Designing a minibinder for a deazaflavin-dependent oxidoreductase

The target is an actinomycete deazaflavin-dependent oxidoreductase of the nitroreductase family: MGKIDFLAYNKPIIEEFRANNGVVGGDYEGKPLALITTKGAKSGKDRVSPVSYINDGDRVVIAATNAGLDYHPQWFNNLQANPVLTVEVLGERYEARATELEGEERTRLWADLVASNKLLGRYESKTTRRIPVLVLERTVTSERRTA

The starting binder has 93 residues: DDDEEDLILLKDMFIAIAQIIYDIEDDLDDDDIKKLFNKLEKALKEFIKLDLKEKGLKDETKKITIEIERVSSKKIRIKITVGNFEMEFTFVF

Here is the predicted structure of the unmutated complex.
């Protein structure tokens, strides 16, 4: 009988990310990676999820590909309940608000995500689910104006 | 090449399934968890069926067995059998 075994650990990926300014080797070599922390829709518990991303100016763009499953990732459901999240990219950590993109902007930025990581196109081909694409914008905490 | 990429896609699918279970289980009772496992098993089975059909192995799609098991509070195991071939994925939180 032929057999293949995998063993994967979420915690070491997150630990490497945080210890190495957002860079994770191995299977993630050369892939832009972000960590997002969402609050569980019911429990309110923090949930950390590694996701592929691109930059669009000062915005981070992600997609709920869920590896091609016909179900949304739970972090997307969490963001529907509470669109405020923590984003970690390249050693930077900040609060952001997620907005789902529509129309031509969604189409353009999805294409950019796939150009950055071709596997996203393979995930899309495995599902009939319309994949949400979201922009993450930093929460404005203060503003200095007048002098 | 394509075979290496297909394995990566499959690993990514396993990780996604494990992540869903981990993220939602505190919000579900035992009956709802069982329903979730059944739904995830079905989704994974369909994914594998499509892959087998693309490789010209349609007859093997009837020999797929999938088991998703919570081994411990922080460990999920997914076992896939296709005929005489077996794949096991273990994810530790």
């Amino acid at each position: 009988m032929g057999k293949i075994d995998f063993l994967a650990y979420n915690k070491p990926i997150i630990e490497e990310f945080r210890a190495n300014n957002g860079v994770v080797g191995g299977d993630y070599e050369g892939k832009p990676l972000a960590l997002i922390t969402t609050k569980g829709a019911k429990s309110g518990k923090d949930r950390v999820s590694p996701v592929s991303y691109i930059n669009d100016g000062d915005r981070v763009v992600i997609a709920a590909t869920n590896a091609g499953l016909d179900y949304h990732p739970q972090w997307f459901n969490n963001l529907q309940a509470n669109p405020v999240l923590t984003v970690e990219v390249l050693g930077e950590r900040y609060e952001a608000r997620a907005t789902e993109l529509e129309g031509e902007e969604r189409t353009r930025l999805w294409a950019d995500l796939v150009a950055s990581n071709k596997l996203l196109g393979r995930y899309e081909s495995k599902t009939t689910r319309r994949i949400p694409v979201l922009v993450l914008e930093r929460t404005v905490t203060s503003e200095r104006r007048t002098a | 090449d394509d075979d290496e990429e297909d394995l990566i896609l499959l690993k990514d699918m396993f990780i996604a399934i494990a992540q869903i279970i981990y993220d939602i289980e505190d919000d579900l009772d035992d009956d709802d968890i069982k329903k979730l496992f059944n739904k995830l098993e079905k989704a994974l089975k369909e994914f594998i069926k499509l892959d087998l059909k693309e490789k010209g192995l349609k007859d093997e799609t009837k020999k797929i067995t999938i088991e998703i098991e919570r081994v411990s509070s922080k460990k999920i195991r997914i076992k896939i059998t296709v005929g005489n071939f077996e794949m096991e994925f273990t994810f530790v939180f």

The binder's third strand pairs with the target's N-terminal strand, while its first helix lies across a surface that includes target K42, R47, L69, R122 and Y123. Its second helix reaches target Y71 and K126. All structures and binding outcomes here are computed predictions, not measurements. Each design mutates the incumbent, the best binder so far, and is compared with it.

Q: Binder K11, in the first helix, touches target F6 and forms a salt bridge with target D27. Which way does predicted binding move with K11L?

A: Sharply downward, and no reliable pose emerges. Leucine could offer F6 a nonpolar surface but cannot pair with an aspartate, so the charge probably matters.

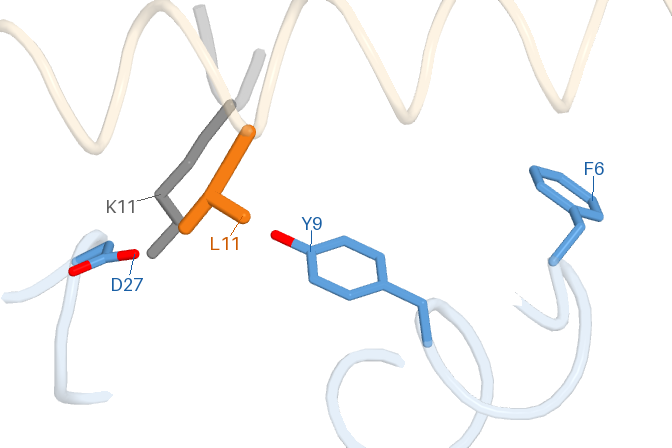
K11L near target F6, Y9 and D27, with the old side chain gray, the new one orange and target residues blue. The close-ups each come from a single predicted structure, whose polar contacts are dashed; the discussion ignores those that don't recur across predictions.

Q: Binder E88, in the third strand, makes backbone hydrogen bonds to target I4 and F6, pairs with K3 and sits near the like-charged D5. Does E88R strengthen predicted binding?

A: No, it stays about the same. Arginine keeps the backbone bonds and pairs with D5, but now has a like charge beside K3. The exchange appears to cancel out.

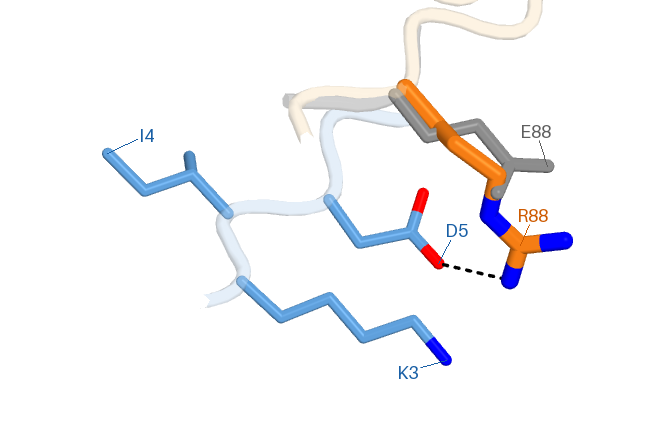
E88R beside target K3, I4 and D5.

Q: Binder E5 and D6, early in the first helix, both form salt bridges with target R122, and E5 also touches L119. Imagine a version with E5D and D6E. How would its predicted affinity compare?

A: It is roughly unchanged. The pose shifts and position 5 loses L119, but both acids still reach R122. Charge seems to count for more than length here.

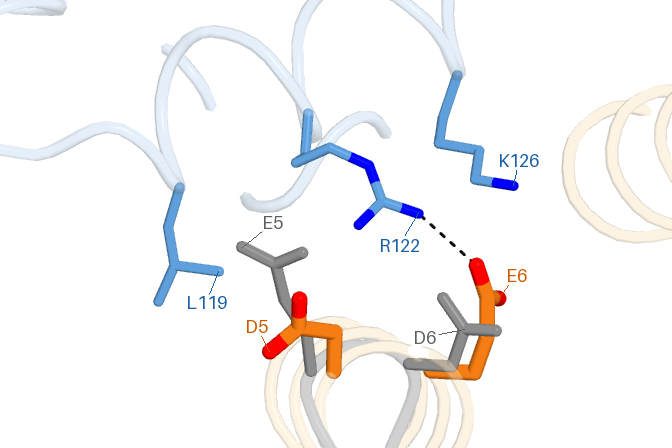
E5D and D6E near target L119, R122 and K126.

Q: Binder D12, in the first helix, rests against target Y123 and hydrogen-bonds to it. Would D12Y be a stronger or a weaker candidate?

A: Much weaker in the prediction, with no dependable placement on the target. A bulky ring probably cannot reproduce the short carboxylate's bond to Y123.

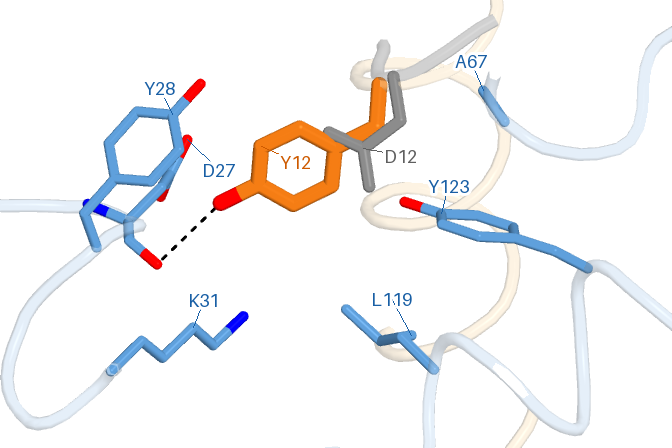
D12Y among target Y28, A67, L119 and Y123.

Q: Binder D27, at the far end of the first helix, touches target K42 and hydrogen-bonds to the backbone of S43. Which way does computed binding move with D27H?

A: Downward, and the pose becomes uncertain. Backbone NH groups in a loop often welcome a carboxylate, for which histidine is likely a poor substitute.

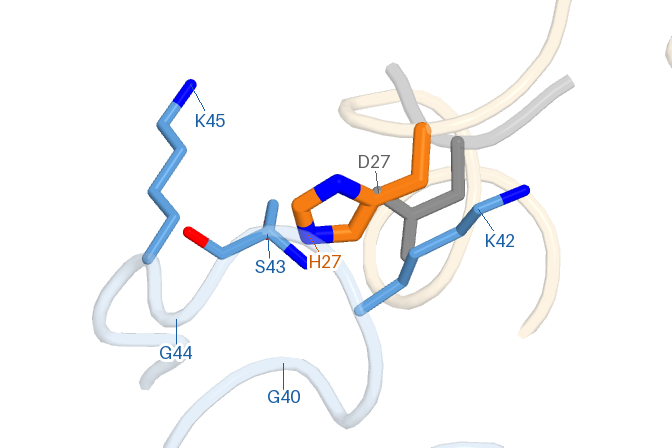
D27H laid onto the earlier design's pose, near target G40, K42 and S43.

Q: Binder D23, in the first helix, touches target R47 and Q74 and has a backbone hydrogen bond with R47. Binder F47, in the second helix, lies against target K126. Do D23Y and F47Y together strengthen predicted binding?

A: No, it holds about level. The tyrosines keep the same neighbors, although the hydrogen bond and some contacts elsewhere disappear. Both positions seem to tolerate the ring.

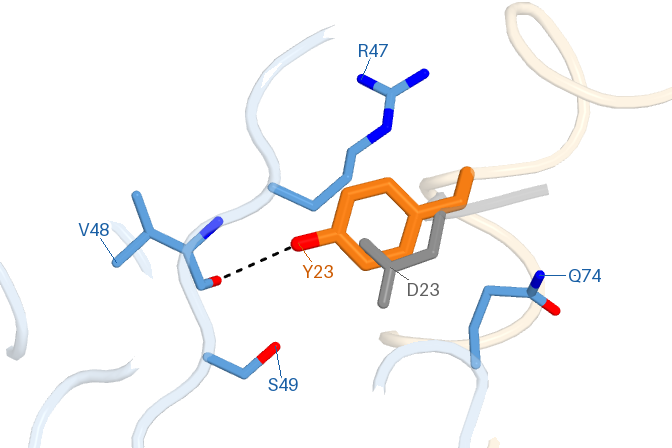
D23Y beside target R47, V48, S49 and Q74.

Q: Binder E25, in the first helix, has no lasting contact with the target. Imagine a version differing only by E25Q. How would its modelled affinity compare?

A: It is higher, and this design becomes the incumbent. Q25 only grazes target R47, and distant binder F93 gains contact with target N10. Removing a charge from an acidic stretch may help, but the contacts do not explain the gain.

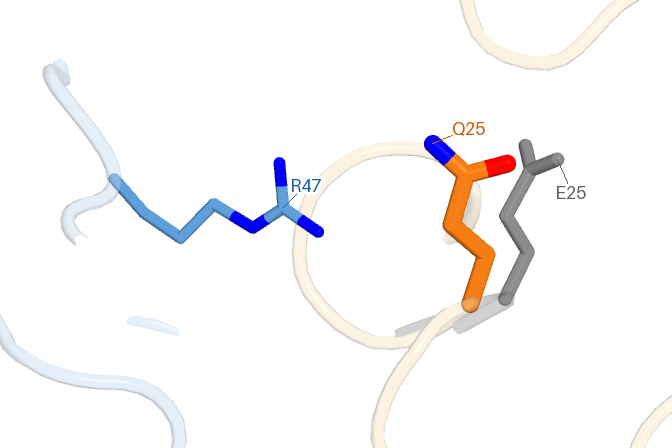
E25Q near target R47.

Q: Binder Y22, in the first helix, just brushes target R47. Would Y22Q be a stronger or a weaker candidate?

A: Weaker, the prediction suggests. Glutamine finds no stable partner, and the binder loses contacts with target G2 and N10 despite a new salt bridge to K126. The ring may support the interface more than its light touch implies.

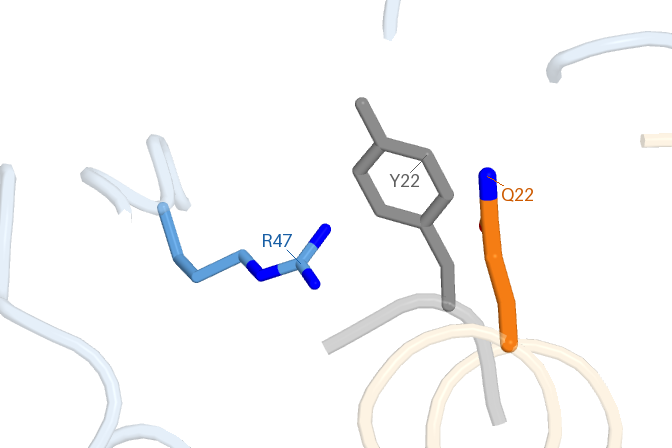
Y22Q near target R47.

Q: Binder E86, in the third strand, makes backbone hydrogen bonds with target G2 and I4 and touches K3. Which way does predicted binding move with E86R?

A: Downward. R86 loses hold of the target, and its neighbors F85 and M87 lose contacts too. A positive charge near target K3 may loosen this end of the strand pair.

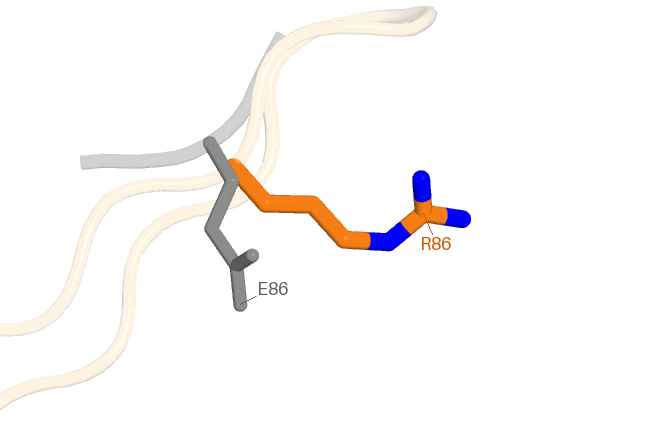
E86R, with the old binder laid onto the new pose and no target residue close enough to draw.

Q: Binder D12 hydrogen-bonds to target Y123, and binder A43, in the second helix, touches target L69. Do D12V and A43Y together strengthen predicted binding?

A: No, it gets far weaker, with no convincing pose. Valine cannot make the side-chain bond, which fits the D12Y result, but tyrosine might also crowd L69. Their effects cannot be separated.

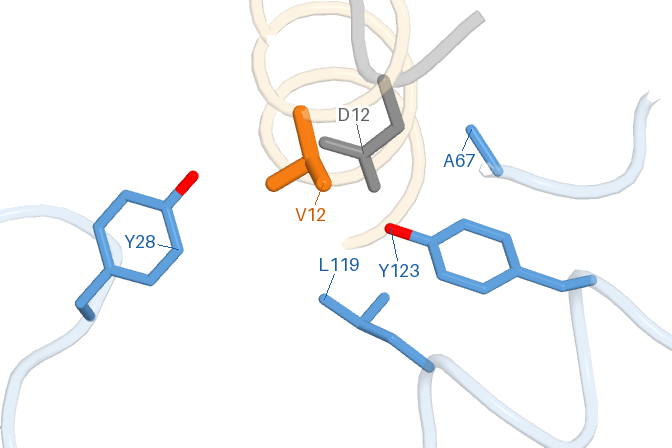
D12V among target Y28, A67, L119 and Y123.

Q: Binder E54, in the second helix, only skims target K126, while binder E86 pairs with the target strand beside K3. Imagine a version with E54S and E86K. How would its expected affinity compare?

A: It is much lower, and the binder has no well-defined position. A positive residue at 86 again accompanies a loss, possibly through repulsion from K3, though removing the acid near K126 may contribute.

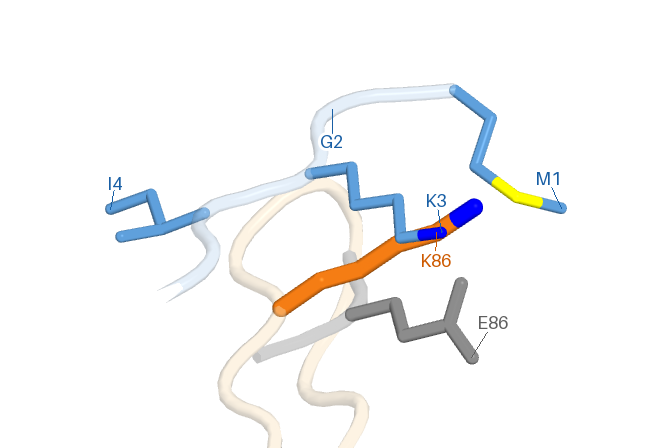
E86K laid onto the earlier design's pose, beside target M1, G2, K3 and I4.

Q: In the incumbent, binder D27 touches target G40 and K42 and hydrogen-bonds to the backbone of A41 and S43 and to the S43 side chain. Would D27E be a stronger or a weaker candidate?

A: Stronger, by prediction, so it becomes the incumbent and carries E25Q forward. Glutamate keeps those hydrogen bonds and adds the K42 backbone. Its extra methylene probably seats the carboxylate better in the loop.

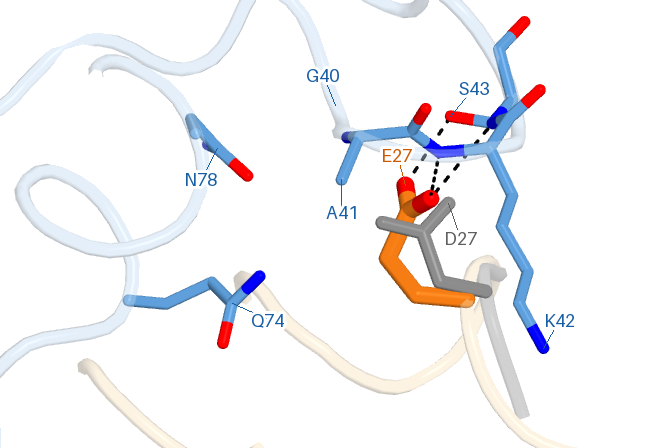
D27E beside target G40, A41, K42 and S43.

Q: Binder E27 now hydrogen-bonds along the target loop from A41 to S43. Which way does modelled binding move with E27Y?

A: Steeply downward, leaving no trustworthy pose. Together with the histidine result, this suggests that the loop wants a carboxylate and suits rings poorly.

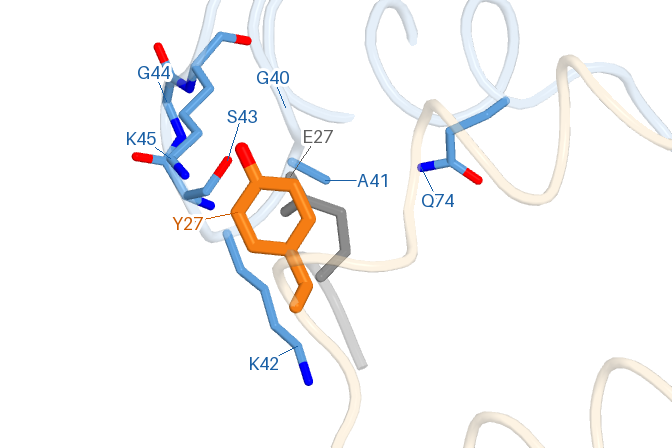
E27Y laid onto the earlier design's pose, near target G40, A41, K42 and S43.

Q: Binder L9, in the first helix, nestles against target R122 and Y123. Does L9Y strengthen predicted binding?

A: No, it gets weaker. The tyrosine keeps Y123, reaches K126 and hydrogen-bonds to the backbone of A67, but leaves R122, while binder E5 loses target L119. The larger side chain may disturb the helix's fit.

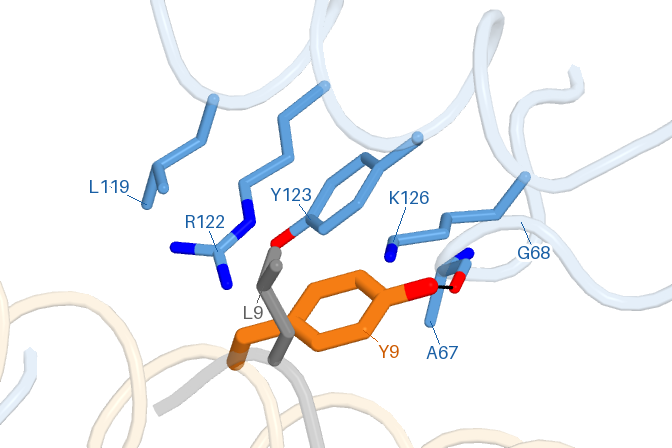
L9Y among target A67, R122, Y123 and K126.

Q: Binder I20, in the first helix, lies against target Y71. Imagine a version differing only by I20M. How would its predicted affinity compare?

A: It is higher, and I20M joins the incumbent. Methionine still meets Y71, while binder Q19 and Y22 gain hydrogen bonds to target N10 and R47, and some packing elsewhere is lost. A flexible, unbranched side chain may let the helix settle better.

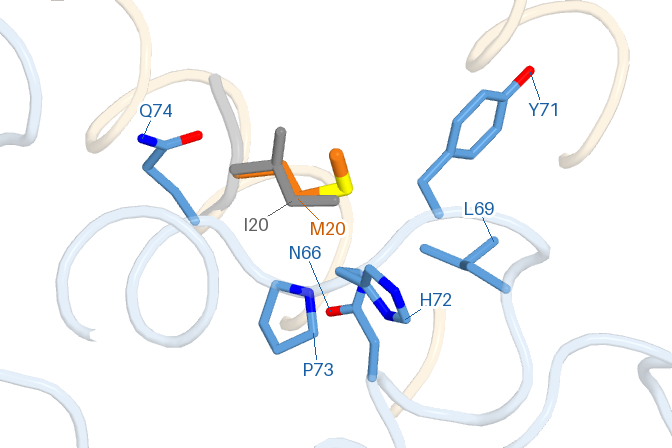
I20M near target N66, L69, Y71 and Q74.

Q: Binder M13, in the first helix, touches target L69, while binder E46, in the second, makes no regular contact. Would a design with M13Q and E46D be a stronger or a weaker candidate?

A: Weaker, as modelled. Q13 keeps L69 and hydrogen-bonds to the backbone of A67, and D46 stays out of contact, but packing against target L119, R122 and Y9 is reduced. An amide may suit L69 less well, or aspartate may destabilize the helix. Neither mutation is tested alone.

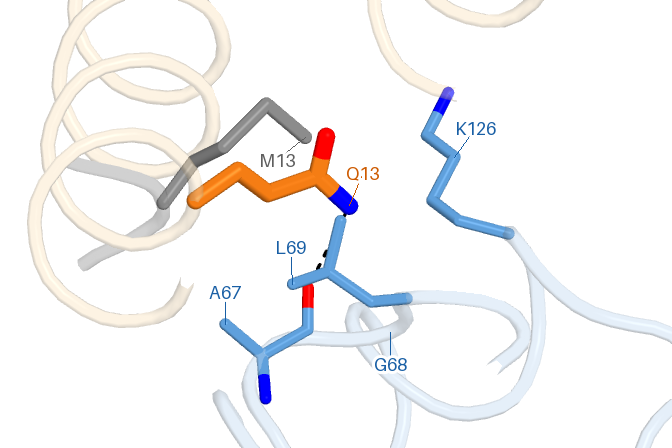
M13Q near target A67, G68, L69 and K126.

Q: Binder F93, the C-terminal residue, rests on target Y9 and N10. Which way does computed binding move with F93W?

A: Far downward. Tryptophan has no persistent contact, the pose shifts, and binder E86 loses its backbone bond to target G2. The larger ring probably does not fit where phenylalanine sits.

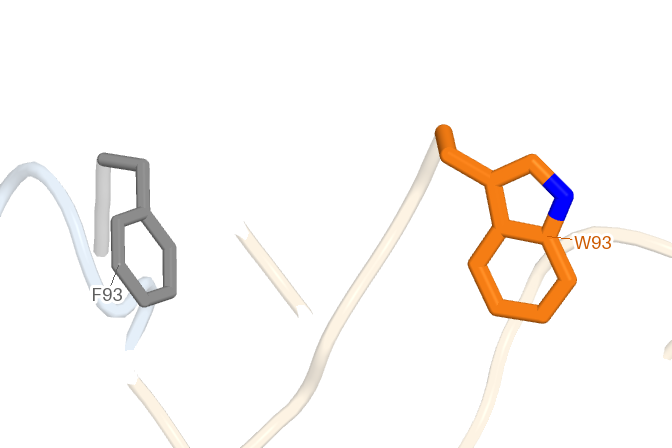
F93W, with the old binder laid onto the new pose and no target residue close enough to draw.

Q: Binder I24, in the first helix, touches target Q74, and binder F47, in the second, touches target K126. Do I24L and F47K together strengthen predicted binding?

A: Yes, and both enter the incumbent. L24 keeps Q74, while K47 forms a salt bridge with target D70 and hydrogen-bonds to the backbone of G68 and K126. Binder D51 also pairs with K126, though contacts with target Y9 are lost. Lysine's polar contacts are a plausible cause, but neither mutation is isolated.

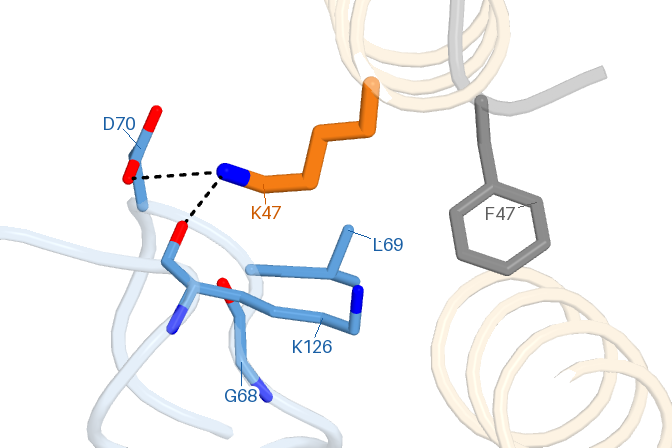
F47K among target G68, L69, D70 and K126.

Q: Binder D1, at the N-terminus, makes no sustained target contact. Imagine a version differing only by D1S. How would its predicted affinity compare?

A: It is comparable, so the incumbent stays. Serine makes no steady contact either, probably because this position lies outside the interface.

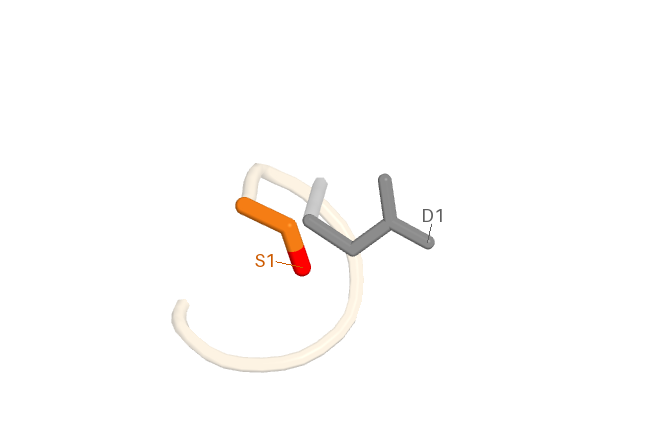
D1S, with no target residue close enough to draw.

The best design overall carries I20M, I24L, E25Q, D27E and F47K. It is predicted to bind far better than the starting binder, with a confidently modelled interface.

Its sequence is: DDDEEDLILLKDMFIAIAQMIYDLQDELDDDDIKKLFNKLEKALKEKIKLDLKEKGLKDETKKITIEIERVSSKKIRIKITVGNFEMEFTFVF

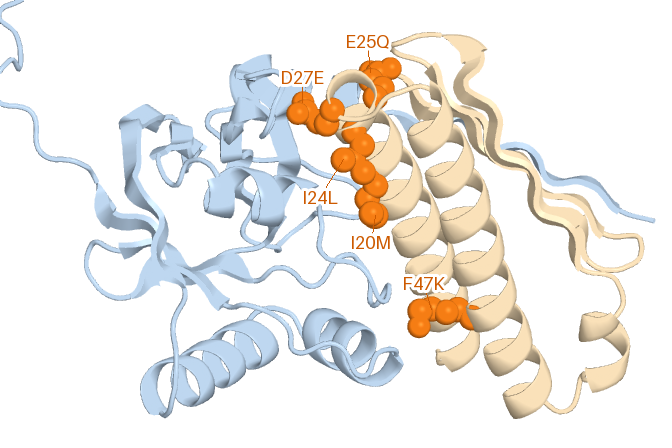
The final complex, with the target pale blue, the binder pale orange and side chains that differ from the start as orange spheres.

The predictions favor a binder that pairs its third strand with the target's N-terminal strand and anchors its first helix through well-matched polar groups. That means lysine at binder position 11 for target D27, aspartate at 12 for target Y123, and a carboxylate at 27, preferably glutamate, for the target's A41 to S43 loop. Acids of either length serve at 5 and 6, opposite target R122.

Between these anchors, they favor leucine at 9, methionine at 20 against target Y71, tyrosine at 22 near target R47, and glutamine at 25. Lysine at 47, facing target D70, is favored in combination with leucine at 24. On the strand, position 88 accepts either charge, while glutamate at 86 and the terminal phenylalanine at 93 are best kept.

The predictions argue against a positive charge at 86, leucine at 11, and larger or aromatic replacements at 9, 12 and 93, as well as rings at 27. As L9Y shows, a new hydrogen bond need not improve predicted binding when existing packing is lost.